# Editing a nanobody against a YhcH/YjgK/YiaL family protein

The target was a YhcH/YjgK/YiaL family protein from Bacteroidaceae, possibly a single domain of it.

Target sequence: MHSLEIGKTELKGKDLLVNVAQTNPKEKENAKLETHKDYIDIQIPLSGTEIMGYTAAQDCLPVDAPYNAEKDITFFEGLAEDYIAVKPGMFAIFFPQDGHAPGITPDGVKKIIVKVKA

Starting nanobody, numbered sequentially along the chain: QVQLVESGGGLVQAGGSLRLSCTASGRTFSIIFMAWFRQAPGKEREFLATVFVISGSTYYMDSVKGRFTISRDKGKNTVYLQMDSLKPEDTAVYYCTAIVFDDDEPAYWGQGTQVTVSS

Computed backbone of the complex, before any changes:
Amino acid sequence: MHSLEIGKTELKGKDLLVNVAQTNPKEKENAKLETHKDYIDIQIPLSGTEIMGYTAAQDCLPVDAPYNAEKDITFFEGLAEDYIAVKPGMFAIFFPQDGHAPGITPDGVKKIIVKVKA
Amino acid sequence: QVQLVESGGGLVQAGGSLRLSCTASGRTFSIIFMAWFRQAPGKEREFLATVFVISGSTYYMDSVKGRFTISRDKGKNTVYLQMDSLKPEDTAVYYCTAIVFDDDEPAYWGQGTQVTVSS
């Protein structure tokens, strides 16, 4: 039996990754839109409500930097088109076509992030 | 599709123990993790513990660490929550959830089981 700690863990090589995180406070204006090419991103707030921005990837503004293949991430400029509140007991699942801006909280939140190879 | 059925709830005195079960059926090969949440009247739903199916790795919120133990019965798709040293504050409906990876469905919830801890 393995207890997970804060940080990243490979649960099944590169096919299934988990990150247990305690986030810092973050305002909407500082939450960057991002997409992932090779992973589905499951966001699970545990300790409080987290606001997450959403914009379909095809509608995201020009990239801030080229796709980072090691981290499987592209960041985009601008605010998201929609924002949703994800409470403990809710999950947000973002596929590669879903641009998302997570982490918006007044006080930070403990969360689990699961990445599943697409 | 996955169906989840919780059992084992009931009335118990403070300091007592209960063991909750959650059995998954259907397309269970897609399950990534199973977890326990609870919701007390007038409160937000609260995460308690999870187990990841492939690795057996577990995670507990601090509020229950040391008192609650999540475990899994390999091959039976059943997850347990052993709850020891119960307090009146643990009174809630306890829910099992599974996150599955399927093109059609993201997550499944059981109907909940009531746990009442009397003082």

All structures and binding effects described here were predicted by computation, and none was measured in an experiment.

## The CDR1 and CDR3 loops

The first variant carried F33L in the nanobody's CDR1. The starting design, which served as the reference, could not be placed reliably on the target, so F33 had no identifiable partner. Predicted affinity was essentially unchanged. The variant's placement was just as uncertain, leaving no contacts to interpret, and the edit was set aside.

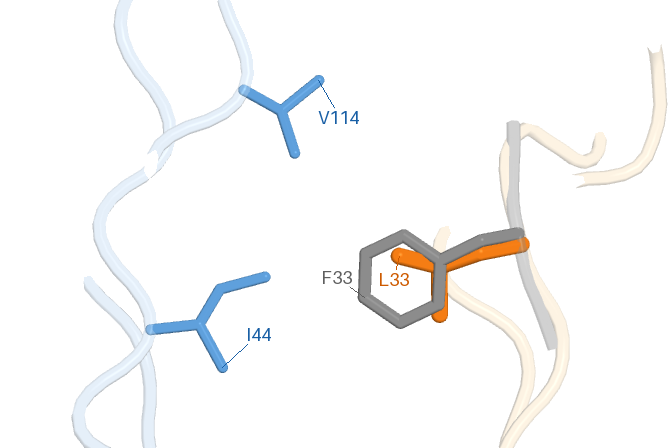
F33L near target I44 and V114, with the old side chain in gray, the new one in orange and target residues in blue. Only one of the repeated predictions is pictured each time, with dashes for its possible hydrogen bonds; the description keeps to bonds found in a majority of the models.

D103P+A107H altered CDR3, where the old residues likewise had no known partners. Predicted affinity rose, and this variant became the reference. The model now settled on a binding position, with P103 against target F95 and H107 against target F91. Proline restricts a loop's backbone and offers a nonpolar ring, while histidine presents a broader face to an aromatic partner than alanine does. Either effect could have helped, since the edits arrived together.

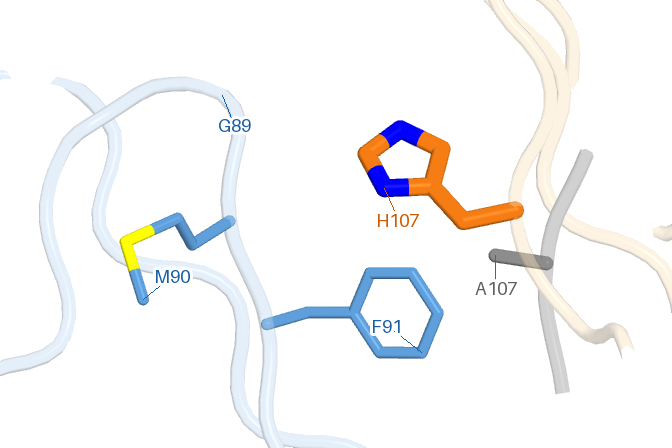
A107H beside target G89, M90 and F91.

S55T+I99V changed a CDR2 serine that rested on target L11 and a CDR3 isoleucine that lay against target I44 and F91. Predicted affinity fell, and neither edit was kept. The variant had no dependable binding position. Valine is a carbon shorter than isoleucine and may have left the hydrophobic patch underfilled, although threonine's added branch could also have been responsible.

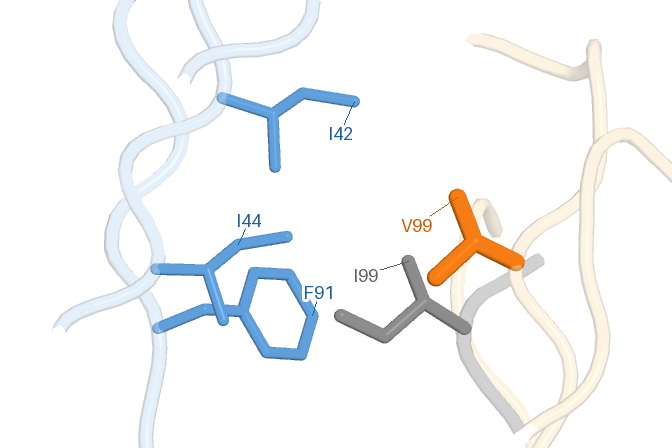
I99V with target I42, I44 and F91.

F33L was then tried on the reference containing P103 and H107, in which F33 packed against target I44. This time predicted affinity was higher, and the edit was carried forward. L33 only grazed I44, so added contact did not explain the gain. The smaller side chain may have let neighboring residues settle more comfortably. An edit that had been neutral in a poorly placed design thus proved useful once an interface had formed.

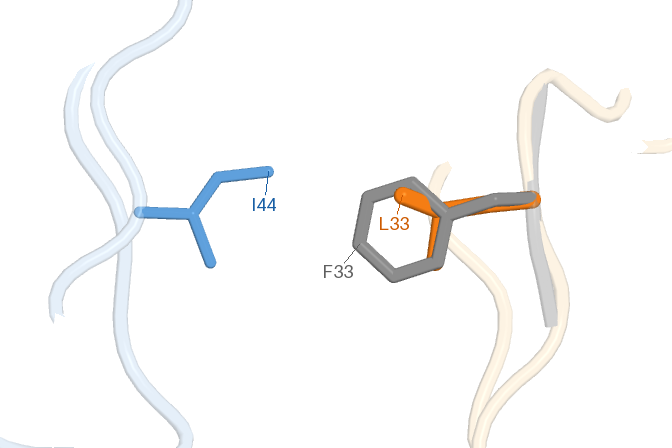
F33L next to target I44.

F101Y+P103V returned to CDR3, where F101 contacted target I40 and V116 and P103 contacted target F95. Predicted affinity fell sharply, and the reference stood. The variant could no longer be positioned with confidence. Tyrosine may have brought a hydroxyl into nonpolar surroundings, and valine lacked proline's hold on the backbone, but the two possible costs could not be separated.

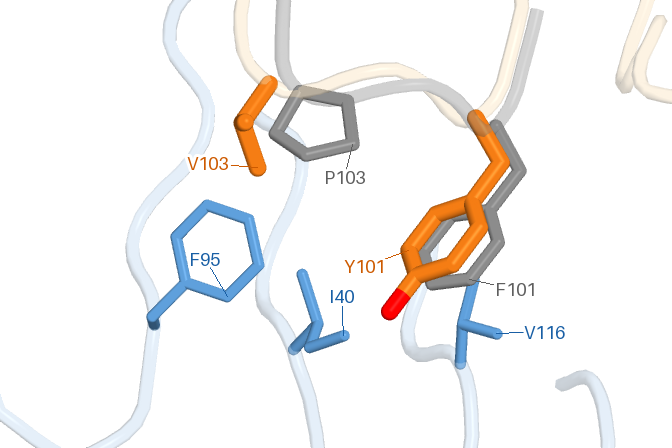
F101Y+P103V with target I40, F95 and V116.

I32V shortened a CDR1 residue that made only light contact with target I42 and V114. The result was lower predicted affinity, and I32 was retained. V32 had no consistent partner, and the nanobody's framework residue F37 also lost its packing on target P88. Isoleucine's extra carbon apparently mattered even at the margin of contact, perhaps by helping to set how the nanobody sat.

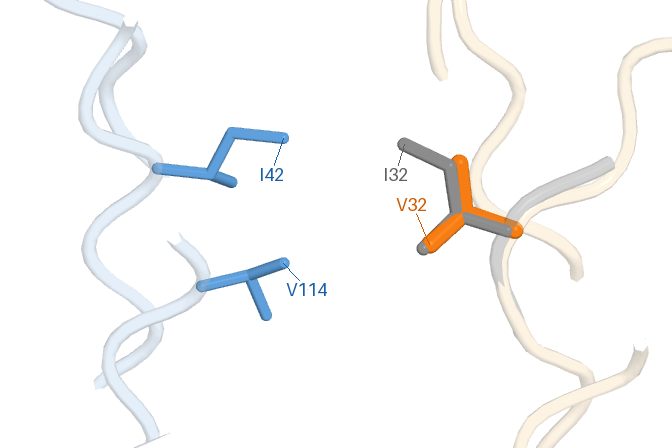
I32V near target I42 and V114.

## CDR2 and the contact with target F91

T50V+H107V replaced a CDR2 threonine that brushed target I112 and the CDR3 histidine on target F91. Predicted affinity was much lower, so both edits were dropped. No reliable complex emerged. Each edit made the surface more hydrophobic, which was evidently not enough. Valine may have been a poor substitute for the flat histidine ring, though the loss of threonine's hydroxyl could have contributed.

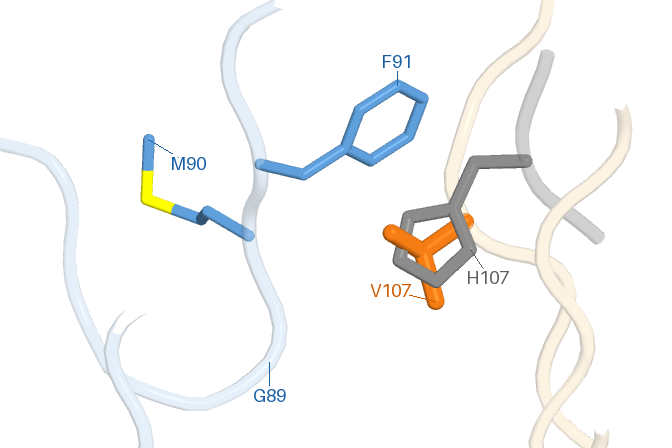
H107V beside target G89, M90 and F91.

S55W+T58F put two aromatic residues into CDR2. S55 had touched target L11, while T58 had packed on target M1 and formed backbone-to-backbone hydrogen bonds with target H2 and L4. A steep fall in predicted affinity followed, and the variant was discarded. Its position on the target was unresolved. Backbone pairing requires two chains to approach closely, and either bulky ring might have prevented that.

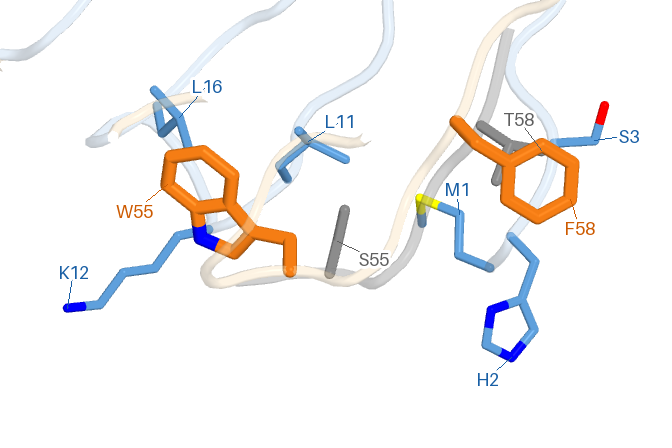
S55W+T58F with target M1, H2, S3, L11, K12 and L16.

## The hydrophobic strands around target I40 and I44

L33G+F101L reduced two nanobody side chains, the leucine that skimmed target I44 and the phenylalanine on target I40 and V116. Predicted affinity fell a long way, and the reference was unchanged. The model found no convincing placement. Glycine removed a side chain altogether and may have loosened CDR1, while branched leucine may have fitted the site at 101 poorly.

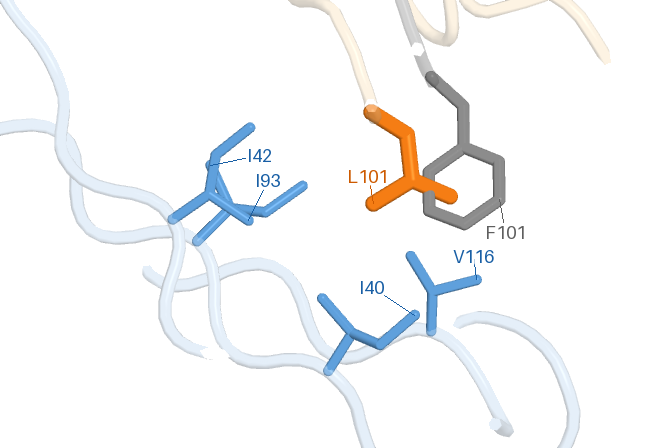
F101L among target I40, I42, I93 and V116.

L33W+F101W enlarged the same two residues, again facing target I44 and target I40 and V116, respectively. Predicted affinity was lower, and neither tryptophan was adopted. W33 packed more fully on I44 than leucine had, and W101 kept the partners of phenylalanine, so the contacts alone did not account for the decline. One or both rings may have been accommodated at some cost to the surrounding fit.

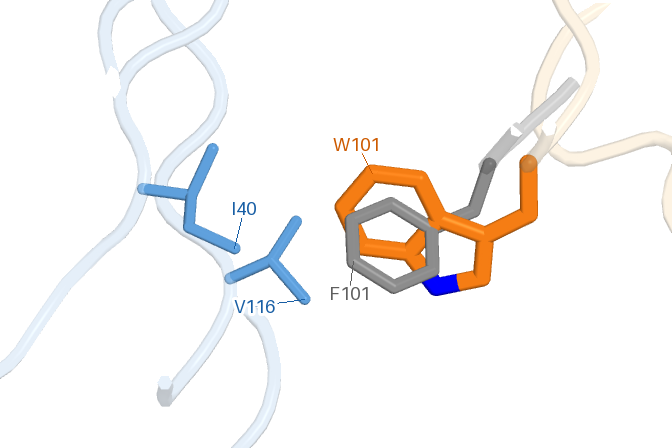
F101W against target I40 and V116.

S55N+F101M exchanged the CDR2 serine on target L11 and, once more, the CDR3 phenylalanine on target I40 and V116. Predicted affinity rose, making this variant the reference. N55 formed a hydrogen bond to the backbone of L11, M101 packed on V116, and the nanobody's I54 gained contact with target L16. Asparagine's amide can reach a backbone group beyond the range of serine, and flexible, unbranched methionine can adapt to a surface in ways that leucine and aromatic rings cannot. Both explanations were plausible, but neither edit was tested alone.

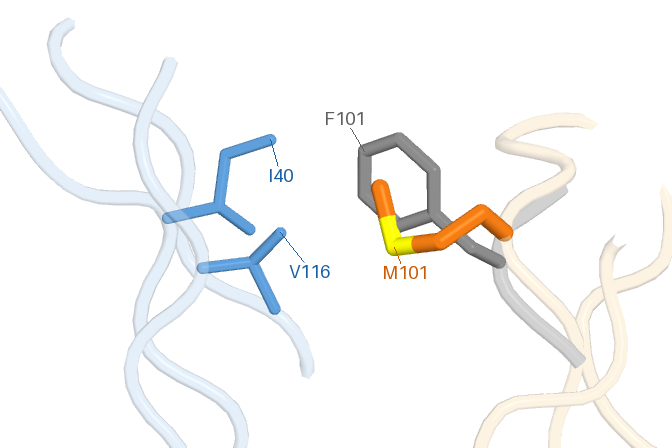
F101M with target I40 and V116.

## The surface from target L11 to V114

I54D+H107V changed the CDR2 isoleucine lying across target L11, K12 and L16, together with the histidine on target F91. Predicted affinity was far lower, and the pair was rejected. D54 retained contact only with K12, whereas V107 still met F91. The short, charged aspartate had given up the packing on both leucines, a likely cost. However, H107V had now appeared in two severely weakened variants, so aspartate could not be assigned the whole effect.

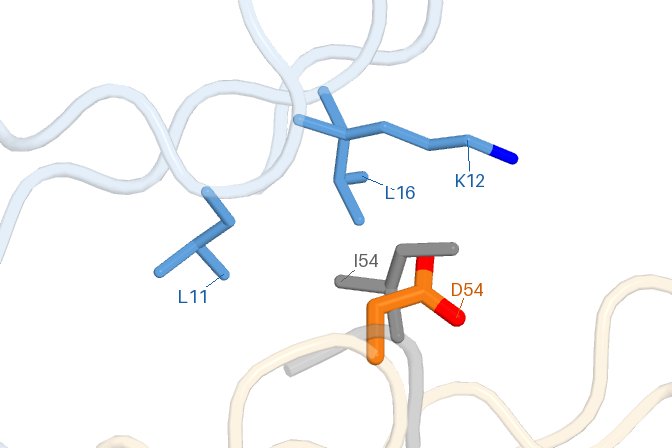
I54D with target L11, K12 and L16.

I32V was tested again in the current reference, where I32 just reached target I42. Once more predicted affinity fell, and isoleucine stayed. V32 made a faint contact with target V114 instead. Elsewhere, the nanobody's M61 gained packing on target L46, while its Y59 lost packing on target K110. In both backgrounds this small edit altered distant contacts, supporting the idea that I32 influenced the seating of the whole binder.

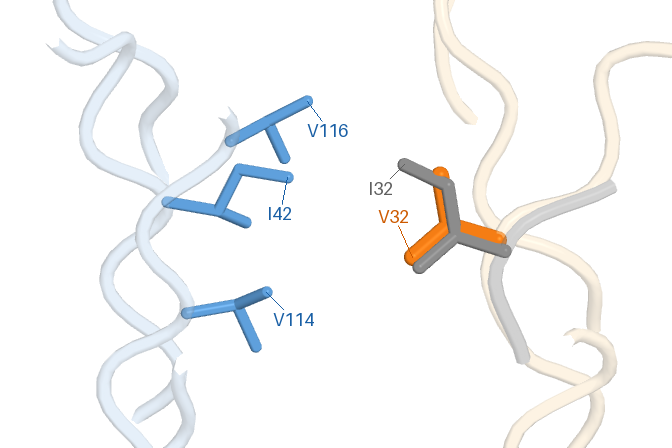
I32V near target I42, V114 and V116.

G56H+H107Y replaced a CDR2 glycine that lightly touched target M1 and the CDR3 histidine on target F91. Predicted affinity fell markedly, and the edits were not kept. The variant lacked a trustworthy binding position. Glycine permits backbone angles that other residues disfavor, so histidine may have distorted CDR2. Tyrosine preserved a ring at 107 but might have been too long for the site.

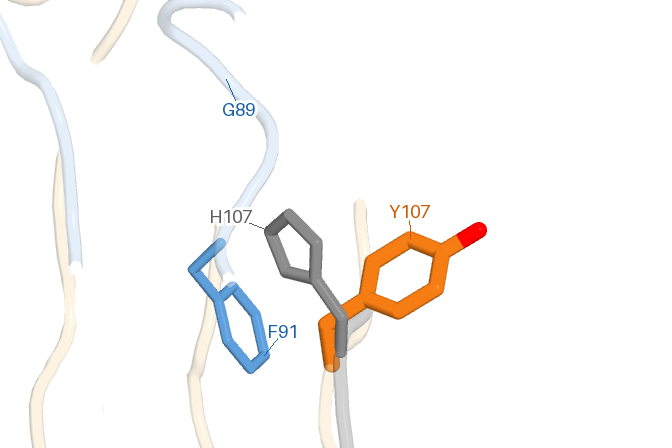
H107Y with target G89 and F91, the variant being superimposed on the reference's binding position.

T50L lengthened the CDR2 residue at the edge of target I112. Predicted affinity held about level, and the reference kept its threonine. L50 reached I112 only marginally, as T50 had. The site apparently tolerated a larger nonpolar side chain and did not need the hydroxyl, but the extra bulk found little to pack against.

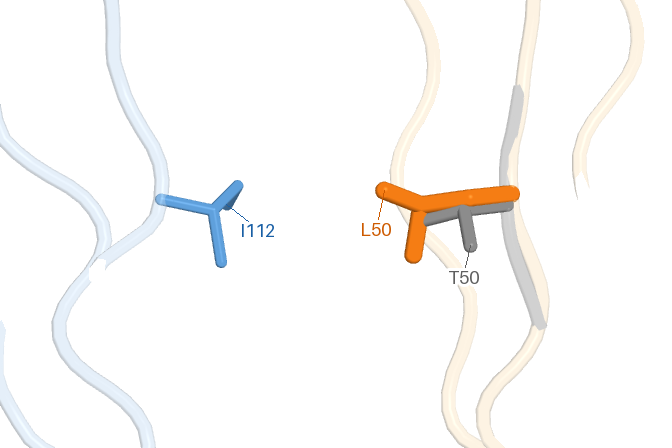
T50L near target I112.

F52Y+P106E altered two well-packed nanobody residues. F52 in CDR2 sat among target L4, L11, V18 and V114, and P106 in CDR3 rested on target F91 and I93. Predicted affinity was greatly reduced, and both original residues were retained. No well-defined complex was obtained. Each edit brought polar atoms to a hydrophobic patch, where shedding water is costly without a hydrogen-bond partner. Glutamate also removed proline's backbone constraint, and any of these effects could have contributed.

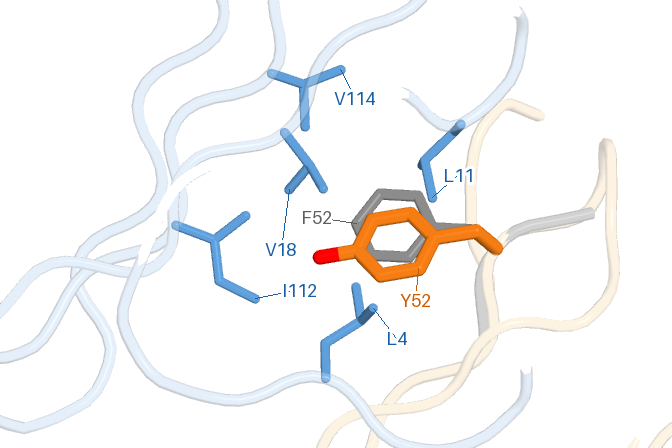
F52Y among target L4, L11, V18, I112 and V114.

I54E, made on its own, replaced the isoleucine that spanned target L11, K12 and L16. Predicted affinity was higher, and the variant became the reference. E54 no longer touched L11 but packed on both K12 and L16. Glutamate has one more methylene than aspartate, which may have let it keep the L16 contact while holding its negative charge near the lysine. That electrostatic benefit remained an inference, because the modelled contacts showed packing without a salt bridge.

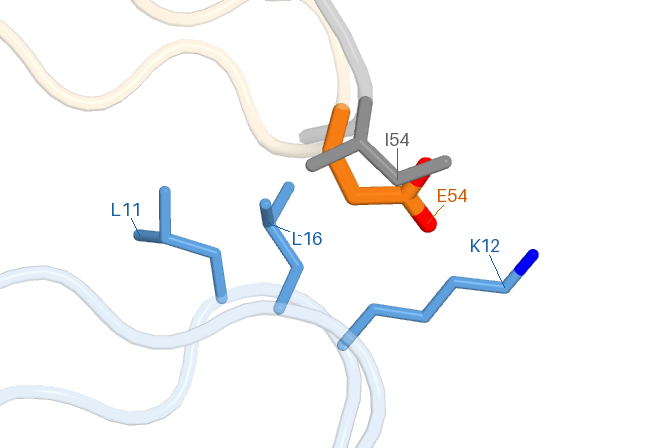
I54E with target L11, K12 and L16.

T50S removed a methyl group from the CDR2 threonine bordering target I112. Predicted affinity fell, so the edit was not taken up. S50 still grazed I112, and the nanobody's H107 even gained a hydrogen bond to the backbone of target G89, which left the loss unexplained by the contacts. Since leucine had been tolerated here, some nonpolar bulk may have been needed to support the local structure.

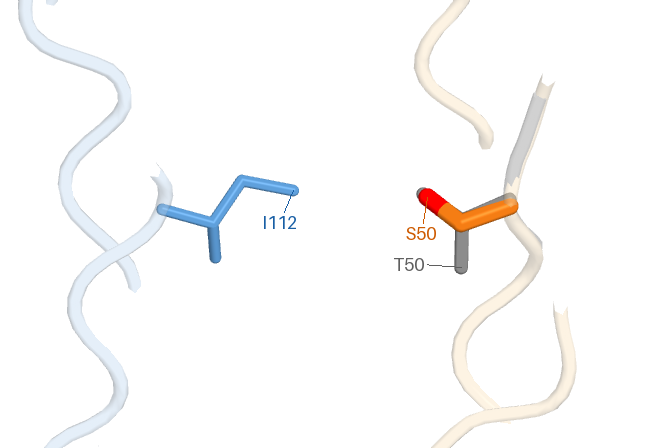
T50S near target I112.

## The assembled interface

The best design was the reference established by I54E, carrying F33L+I54E+S55N+F101M+D103P+A107H. Its predicted affinity was far higher than that of the starting nanobody, and its interface was modelled with confidence.

Final nanobody: QVQLVESGGGLVQAGGSLRLSCTASGRTFSIILMAWFRQAPGKEREFLATVFVENGSTYYMDSVKGRFTISRDKGKNTVYLQMDSLKPEDTAVYYCTAIVMDPDEPHYWGQGTQVTVSS

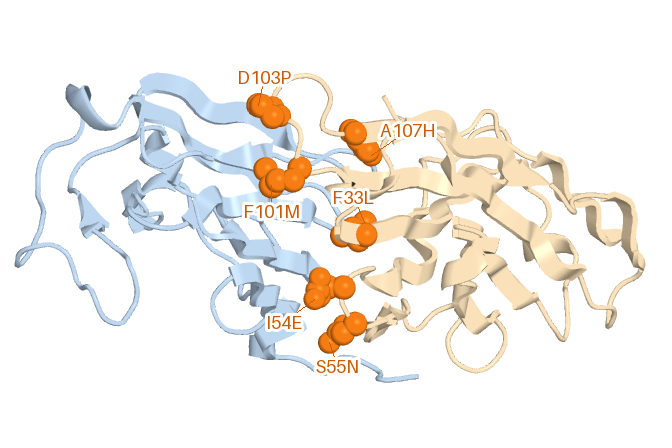
The whole final complex, with the target in pale blue, the nanobody in pale orange and side chains that differ from the start as orange spheres.

The predictions favored a largely hydrophobic binding face with a few well-placed polar groups. In CDR2, F52 supplied a nonpolar ring to target L4, L11, V18, I112 and V114. Beside it, S57 rested on target L4 and the backbone of T58 paired with target H2 and L4. Y59 packed on target V20, L46 and K110 and also hydrogen-bonded to that lysine. The region around target L11, K12 and L16 suited a long acidic residue at 54 and accepted asparagine at 55, although N55 showed only packing on L11 in the final model.

In CDR3, the favored designs placed isoleucine at 99 against target I44 and F91, flexible methionine at 101 against target I40 and V116, proline at 106 against target F91 and I93, and a compact histidine ring at 107 against target F91. Proline at 103 accompanied the first gain but was not among the final contacts. The framework extended the interface, with F37 on target P88 and G89, W109 on target G89, F47 on target L46 and M61 on target S47.

The clearest lessons came from single edits, where the predictions favored isoleucine over valine at 32, leucine over phenylalanine at 33, threonine over serine at 50 and glutamate over isoleucine at 54. Paired edits gave less certain warnings against bulky rings at 55, 56 and 58, added polarity at 52 and 106, and valine or tyrosine at 107. Overall, the predictions favored side chains matched in length and shape to each patch, and gave no reward for bulk or hydrophobicity alone.